# Side-chain swaps in a minibinder against a viral ubiquitinyl hydrolase

The starting design is an 80-residue minibinder with three helices, and its target is ubiquitinyl hydrolase 1 from an unclassified member of the Marseilleviridae. All structures and binding outcomes here are computed, not measured.

Target sequence: MSCLFNSLAPAVSLHPEVLRKAIAAYLKTDPELLDDIKATDIVAWTEGRTLQEYADRMSQAGVWGGAIEIRAFCELFDMDVVVHVIYTGKEFTVESSKTPRRIIHISYTGNHFEPMYIEL

Starting design: QRKEEEFLEELEELYEELLEEVDGNDSEKTKKFKKALKKALKFLKLMIAFAVNNGEKKTASQYKRRFMRFYRKIKKKYLQ

Binder helix 2 supplies much of the interface. Its Phe43, Leu46 and Met47 gather around target Ala67, while Phe50 sits in a pocket lined by target Gly66, Ala67, Ile70, Val83, Tyr108 and Phe113. Helix 3 covers a neighboring patch around target Ile37 and Trp45, and Lys39 and Lys77 pair with target Asp35 and Asp36, respectively.

Each mutant is made from, and compared with, the best design so far, called the template. Residues belong to the binder unless marked as the target's.

1. Glu4Thr shortens a helix 1 residue that hydrogen-bonds to target Tyr87. Predicted affinity after the swap is about the same, and the template stays. Threonine only grazes that tyrosine, so the hydrogen bond seems to contribute little.

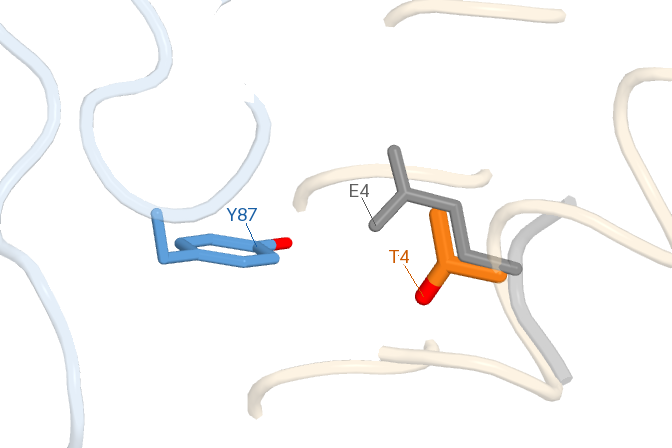
Glu4Thr beside target Tyr87, with the old side chain in gray, the new one in orange and the target in blue. Dashes in these pictures mark polar contacts in a single prediction; some don't hold up in repeat predictions, and the text doesn't count them.

2. Arg69Ala trims a helix 3 residue lying against target Trp45. Honestly, this mutant looks like a step backward in the prediction. Alanine still touches the tryptophan, Arg66 joins it there, and Lys73 gains a salt bridge to target Asp41. The contacts offer no clear explanation, though a methyl group presumably covers less of the ring.

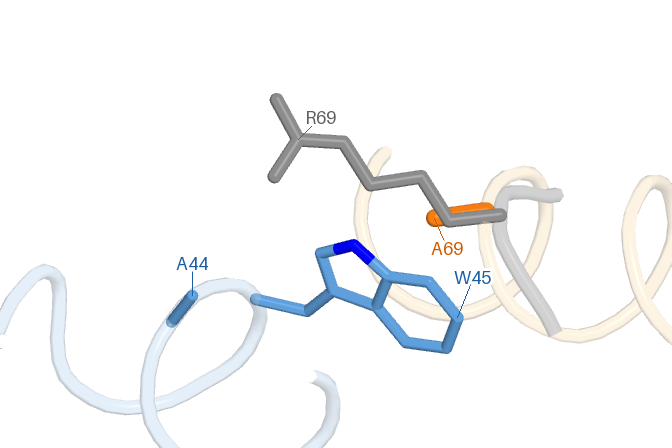
Arg69Ala with target Ala44 and Trp45.

3. Asn53His changes a loop residue that hydrogen-bonds to target Tyr87 and also touches target Tyr108 and Gly110. Modeled engagement of the target persists essentially unchanged, so the swap is not kept. Histidine retains only the glycine contact, suggesting that the others are dispensable.

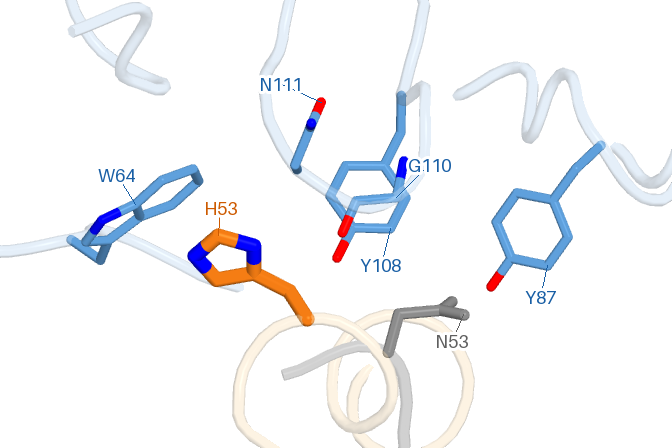
Asn53His among target Trp64, Tyr87, Tyr108 and Gly110.

4. Phe50Tyr adds a hydroxyl to the ring in the pocket between target Ala67, Ile70 and Phe113. As modeled, it appears to impair binding severely. The binder can no longer be placed reliably on the target. A likely reason is that the snug, greasy pocket has trouble housing both the extra length and a polar group.

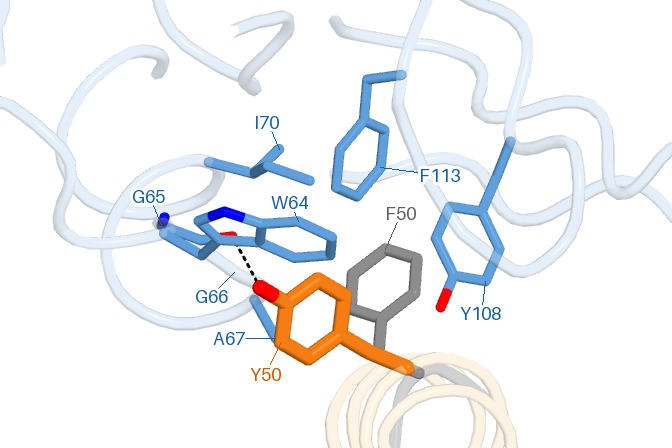
Phe50Tyr with target Gly66, Ala67, Ile70, Tyr108 and Phe113.

5. Glu5Arg/Ala40Leu/Phe50Asn alters the pocket residue along with Glu5 and Ala40, which skim target Lys90 and Leu34, respectively. Compared with the template, it is predicted to reduce affinity sharply. No dependable binding arrangement emerges. Small, polar asparagine is a plausible culprit in a hydrophobic pocket, but the three swaps cannot be separated.

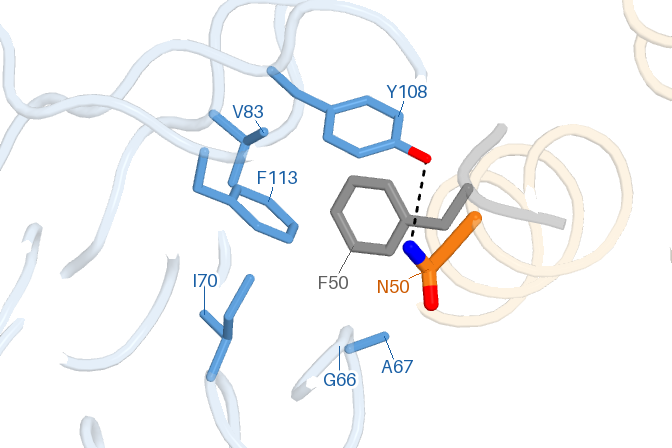
Phe50Asn with target Ala67, Ile70, Val83, Tyr108 and Phe113.

6. Phe43Tyr/Ala49Glu/Phe50Trp changes the pocket residue and two helix 2 neighbors: Phe43 touches target Leu34, Ile42, Ala67 and Ile68, and Ala49 touches target Phe92. Once these swaps are in the sequence, affinity is expected to be far lower. The modeled complex is too uncertain to read. Tryptophan may be too bulky, and the other swaps bring polar groups to nonpolar surfaces.

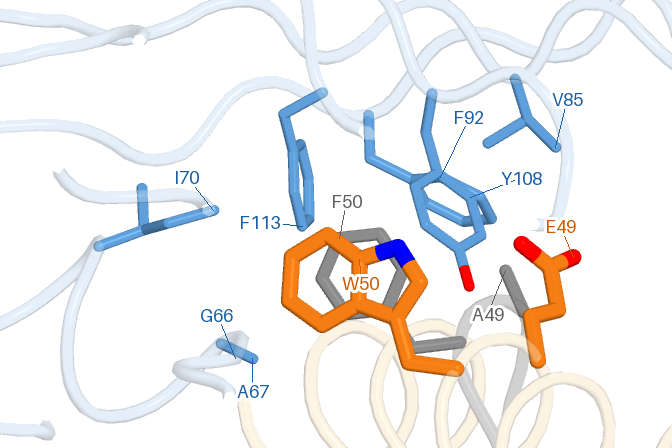
Phe50Trp and Ala49Glu near target Ile70, Phe92, Tyr108 and Phe113.

7. Glu4Asp/Arg69Pro/Phe70Tyr replaces the partners of target Tyr87 and Trp45, along with Phe70, which spans target Leu34, Ile37, Ile42, Trp45 and Thr46. Computed affinity after these swaps is greatly reduced. Asp4 keeps the hydrogen bond and Pro69 still meets the tryptophan, but Tyr70 holds only target Leu34 and Trp45. Proline may distort helix 3, and the new hydroxyl may suit this oily patch poorly.

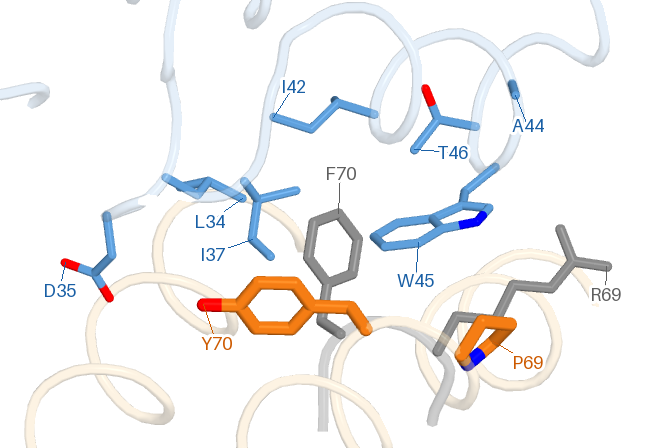
Phe70Tyr and Arg69Pro with target Leu34, Ile37, Ile42 and Trp45.

8. Phe50Gln puts a flexible amide in place of the pocket's aromatic ring. Frankly, the prediction makes this mutant look like a setback. Glutamine reaches target Tyr108 and Phe113 and hydrogen-bonds to the backbone of target Gly65, but gives up target Gly66, Ala67, Ile70 and Val83. The polar bond apparently cannot repay the lost hydrophobic packing.

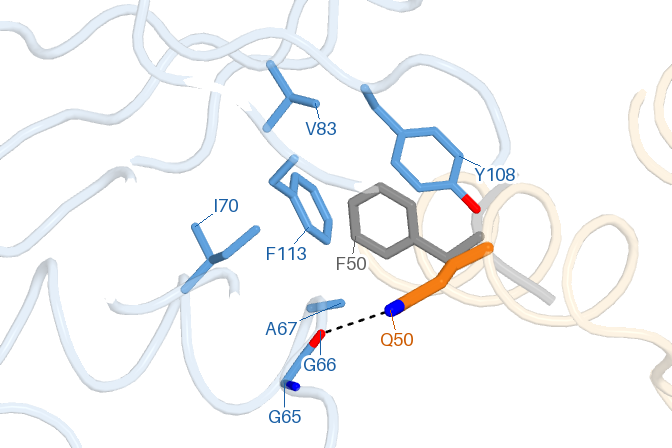
Phe50Gln with target Gly65, Ala67, Ile70, Tyr108 and Phe113.

9. Arg66Met removes a charged helix 3 side chain that hydrogen-bonds to the backbone of target Trp45. Predicted engagement of the target intensifies, and this mutant becomes the template. Methionine rests on target Thr46. Elsewhere, Phe43 reaches target Arg71, Lys73 pairs with target Asp41, and Glu4 loses its hydrogen bond. A nonpolar chain probably costs less to withdraw from water here than arginine does.

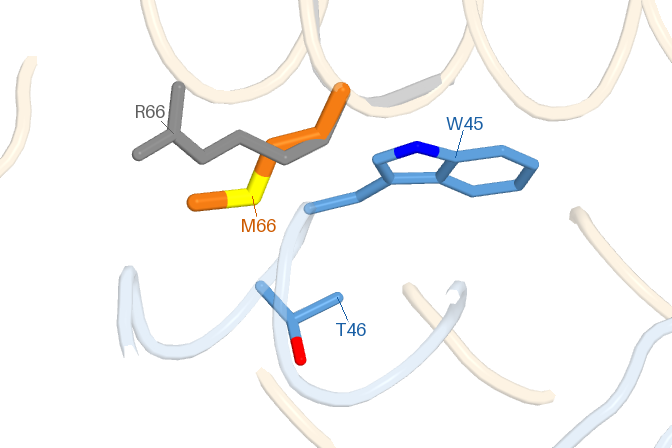
Arg66Met beside target Trp45 and Thr46.

10. Glu4Tyr/Leu44Glu/Asn53Val changes Glu4, now without a steady partner, Leu44, which brushes target Thr46, and Asn53, which meets target Tyr87 and Gly110. In the model, the combination appears to impair binding. Tyr4 finds target Thr88, Glu44 makes no lasting contact, and Val53 touches target Tyr108 and Gly110 without asparagine's hydrogen bond. Phe70 also loses target Ile42. No single cause stands out.

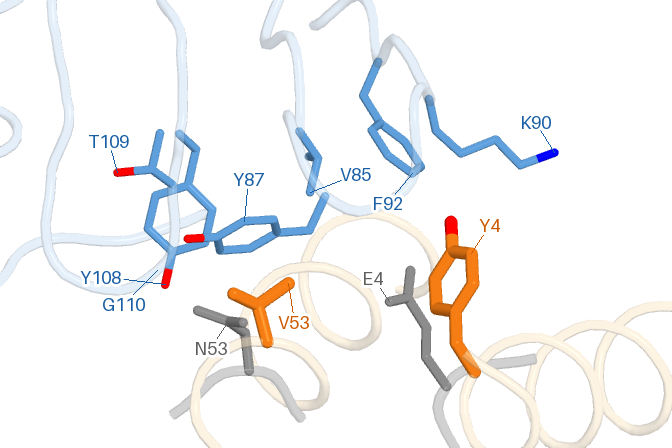
Asn53Val and Glu4Tyr near target Tyr87, Lys90, Tyr108 and Gly110.

11. Ala36Gly/Leu46Phe/Tyr78Asn alters Leu46, which lies on target Ala67 and Phe92, and two residues beside target Asp35. Against the template, it is predicted to reduce affinity. Phe46 adds target Ile70, Val83 and Val94, yet Gly36 and Asn78 make little or no contact. Glycine and asparagine both favor helices poorly, so a less stable binder might outweigh the broader packing.

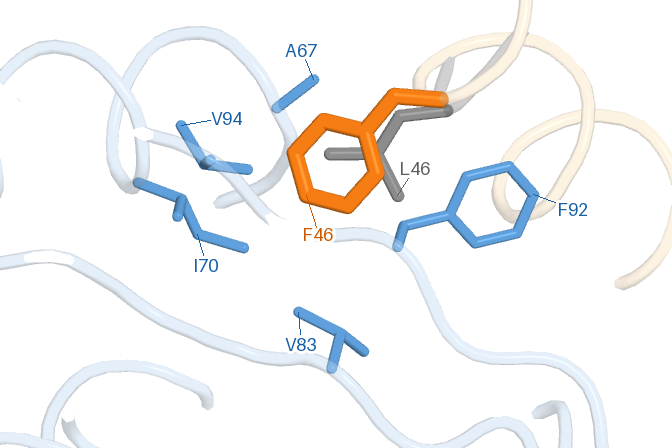
Leu46Phe among target Ala67, Ile70, Val83, Phe92 and Val94.

12. Arg69Ala again shortens the side chain on target Trp45, this time with Met66 present. With alanine in place, expected affinity is about unchanged, and the template stays. Ala69 still touches the ring. The same swap is unfavorable in mutant 2, so Met66 seems to make this patch less reliant on Arg69.

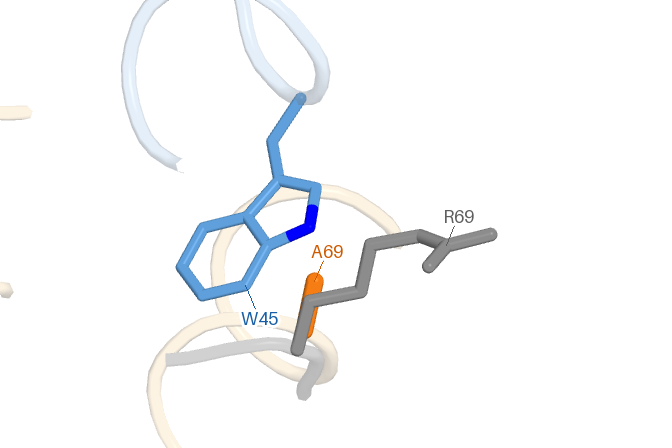
Arg69Ala beside target Trp45.

13. Leu46Ala/Ala49Trp/Phe50Tyr redistributes bulk among the pocket residue and two neighbors on target Phe92. Predicted affinity after these swaps is much reduced. Trp49 spreads across target Val83, Val85, Phe92, Tyr108 and Phe113, but Ala46 loses target Ala67, and Tyr50 leaves much of the pocket to hydrogen-bond with the backbone of target Gly65. Packing nearby seems no substitute for a well-seated residue 50, in keeping with mutant 4.

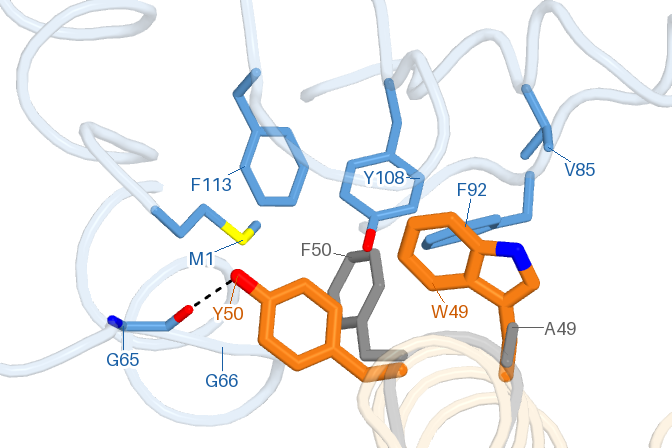
Phe50Tyr and Ala49Trp with target Gly65, Val85, Phe92, Tyr108 and Phe113.

14. Ala49Ser/Phe50Leu/Arg69Phe changes the residues on target Phe92, in the pocket and on target Trp45, respectively. Honestly, this mutant looks like an improvement in predicted binding, and all three swaps join the template. Ser49 keeps its partner, Leu50 holds target Gly66, Ala67, Tyr108 and Phe113, and Phe69 lies against target Asp41 and Trp45. Asn54 gains a hydrogen bond to the backbone of target Gly110. Leucine plausibly preserves a nonpolar fit while phenylalanine covers the tryptophan, but the credit belongs to the set.

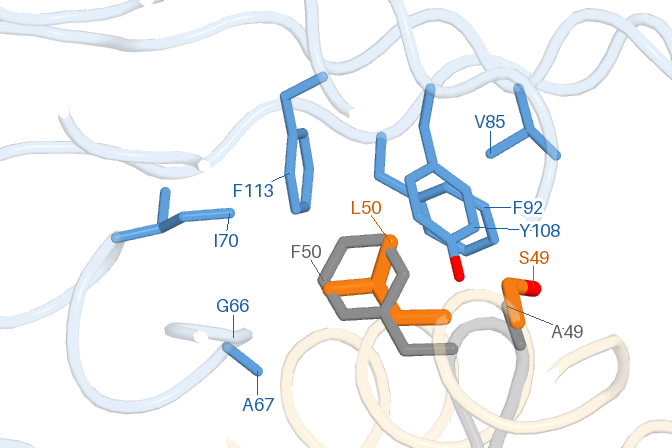
Phe50Leu and Ala49Ser with target Gly66, Ala67, Phe92, Tyr108 and Phe113.

15. Lys42Arg/Phe69Ala/Lys73His alters Lys42, which grazes target Phe92, Phe69 on target Asp41 and Trp45, and Lys73 on target Ile37. Computed engagement holds roughly steady, and the template is retained. Ala69 keeps only the tryptophan, while His73 touches target Ile37 and Trp45 and hydrogen-bonds to target Asp36. Histidine may compensate for the missing ring, or Phe69 may simply matter little.

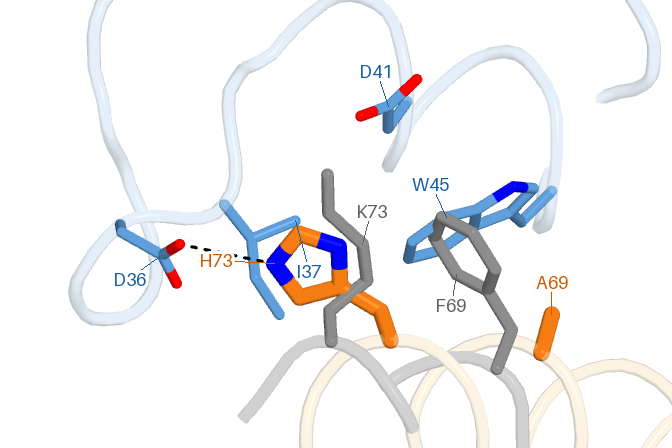
Lys73His and Phe69Ala with target Asp36, Ile37, Asp41 and Trp45.

16. Leu46Asn/Glu56Arg/Lys77Arg replaces the leucine on target Ala67, Val83 and Phe92, a loop residue with no regular partner, and the lysine on target Asp36. The modeled effect is weaker binding. Arg56 and Arg77 form salt bridges with target Glu47 and Asp36, but Asn46 retains only target Phe92. Added charge pairs probably fail to offset a polar residue on the hydrophobic face.

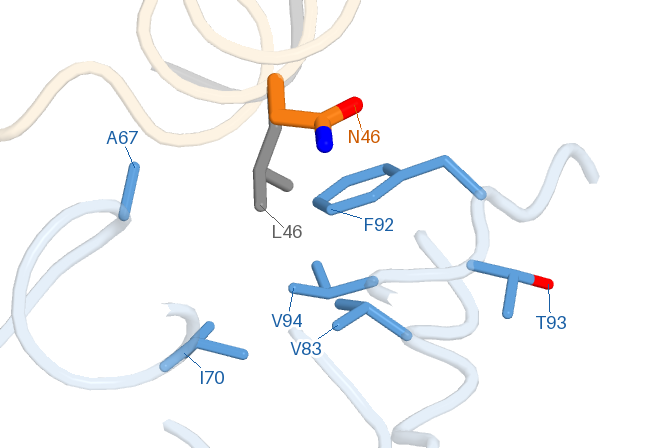
Leu46Asn among target Ala67, Ile70, Val83 and Phe92.

17. Gln80Asn shortens the binder's C-terminal residue, which has no stable contact with the target. Compared with the template, it is predicted to preserve affinity, and it is not carried forward. Asparagine finds no partner either, which likely explains the indifference.

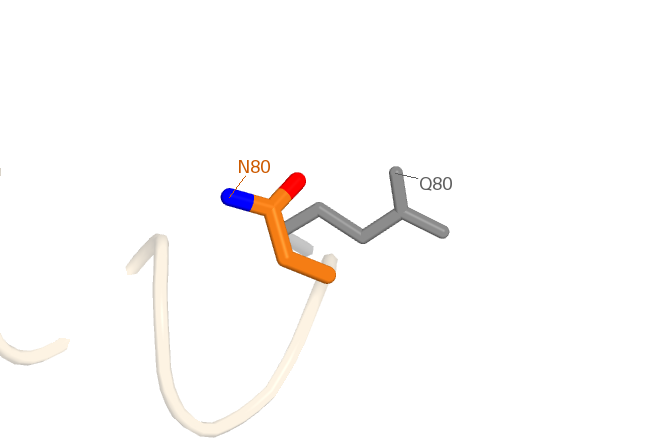
Gln80Asn, with no target residue near enough to be drawn.

18. Lys39Pro changes a helix 2 residue that now only brushes target Leu34 and Asp35. Once proline is in the sequence, affinity is expected to be much the same, so the template stands. Pro39 skims the leucine, and Lys77 gains a salt bridge to target Asp35. Proline often disrupts helices, and the contacts do not explain why it is tolerated here.

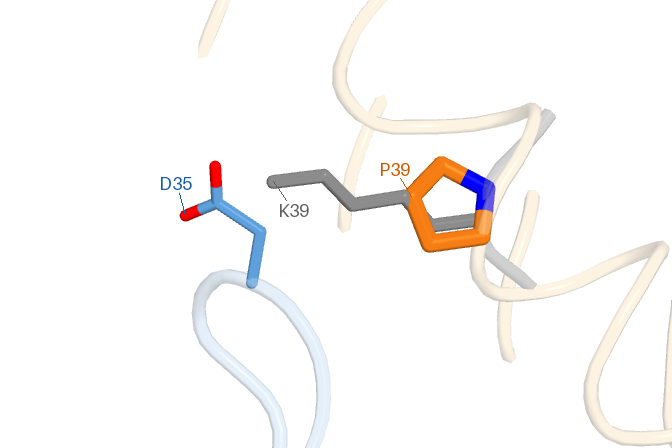
Lys39Pro beside target Asp35.

19. Ala36Arg/Phe43Leu/Lys45Met changes Ala36 on target Asp35, Lys45 on target Phe92, and the ring spanning target Leu34, Ile42, Ala67, Ile68 and Arg71. Predicted affinity after these swaps is reduced. Arg36 and Met45 keep the same partners, but Leu43 reaches only target Leu34 and Ala67, and Tyr78 lets go of target Asp35. Leucine may be too small for this site, although its effect is not isolated.

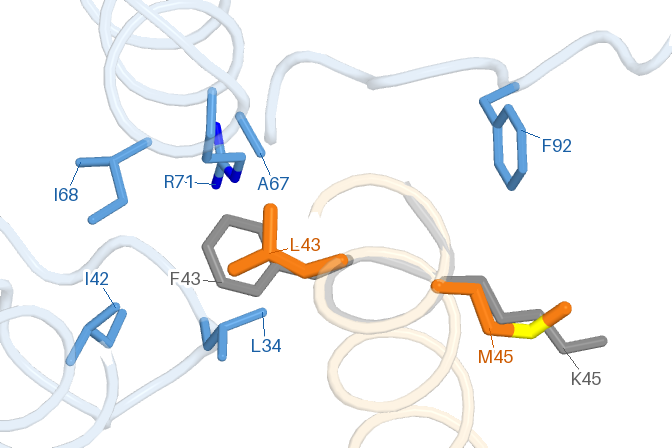
Phe43Leu and Lys45Met with target Leu34, Ile42, Ala67, Ile68, Arg71 and Phe92.

The best design overall is mutant 14, which carries Ala49Ser/Phe50Leu/Arg66Met/Arg69Phe. It is predicted to bind far better than the starting design, and its interface is modeled with confidence.

Final design: QRKEEEFLEELEELYEELLEEVDGNDSEKTKKFKKALKKALKFLKLMISLAVNNGEKKTASQYKRMFMFFYRKIKKKYLQ

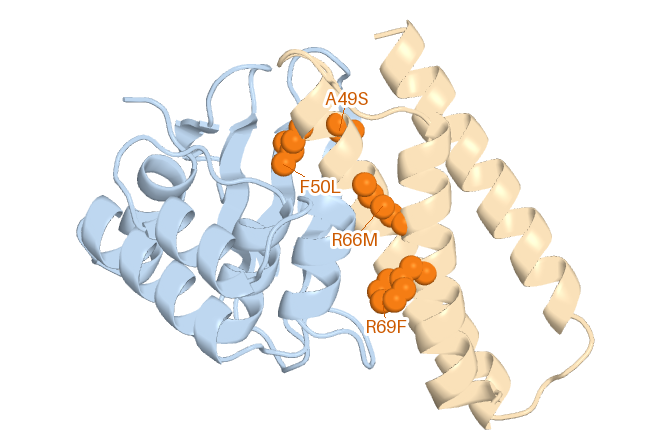
The final complex, with the target in pale blue, the binder in pale orange and the side chains that differ from the start as orange spheres.

For this target, the predictions favor a hydrophobic face on helix 2, built from Phe43, Leu46, Met47 and residue 50 around target Ala67. The evidence is clearest at position 50, where leucine or phenylalanine suits the pocket beside target Tyr108 and Phe113, while tyrosine or glutamine alone lowers predicted affinity. Asparagine and tryptophan there also look unfavorable, though only in combinations. The preferences for phenylalanine at 43 and leucine at 46 likewise rest on combined swaps, and Met47 is never varied.

On helix 3, the predictions favor methionine over arginine at 66, against target Trp45 and Thr46, and probably phenylalanine at 70, against target Leu34, Ile37 and Ile42. Phenylalanine fits at 69, although alanine is tolerated once Met66 is present. Polar contacts border this core, including Asn54 with target Tyr108 and Gly110, and Tyr78 with target Asp35, while the single swaps at 4, 39, 53 and 80 make little difference. Above all, the predictions argue against putting polar groups in the hydrophobic core or giving up its fit for extra salt bridges at the edge.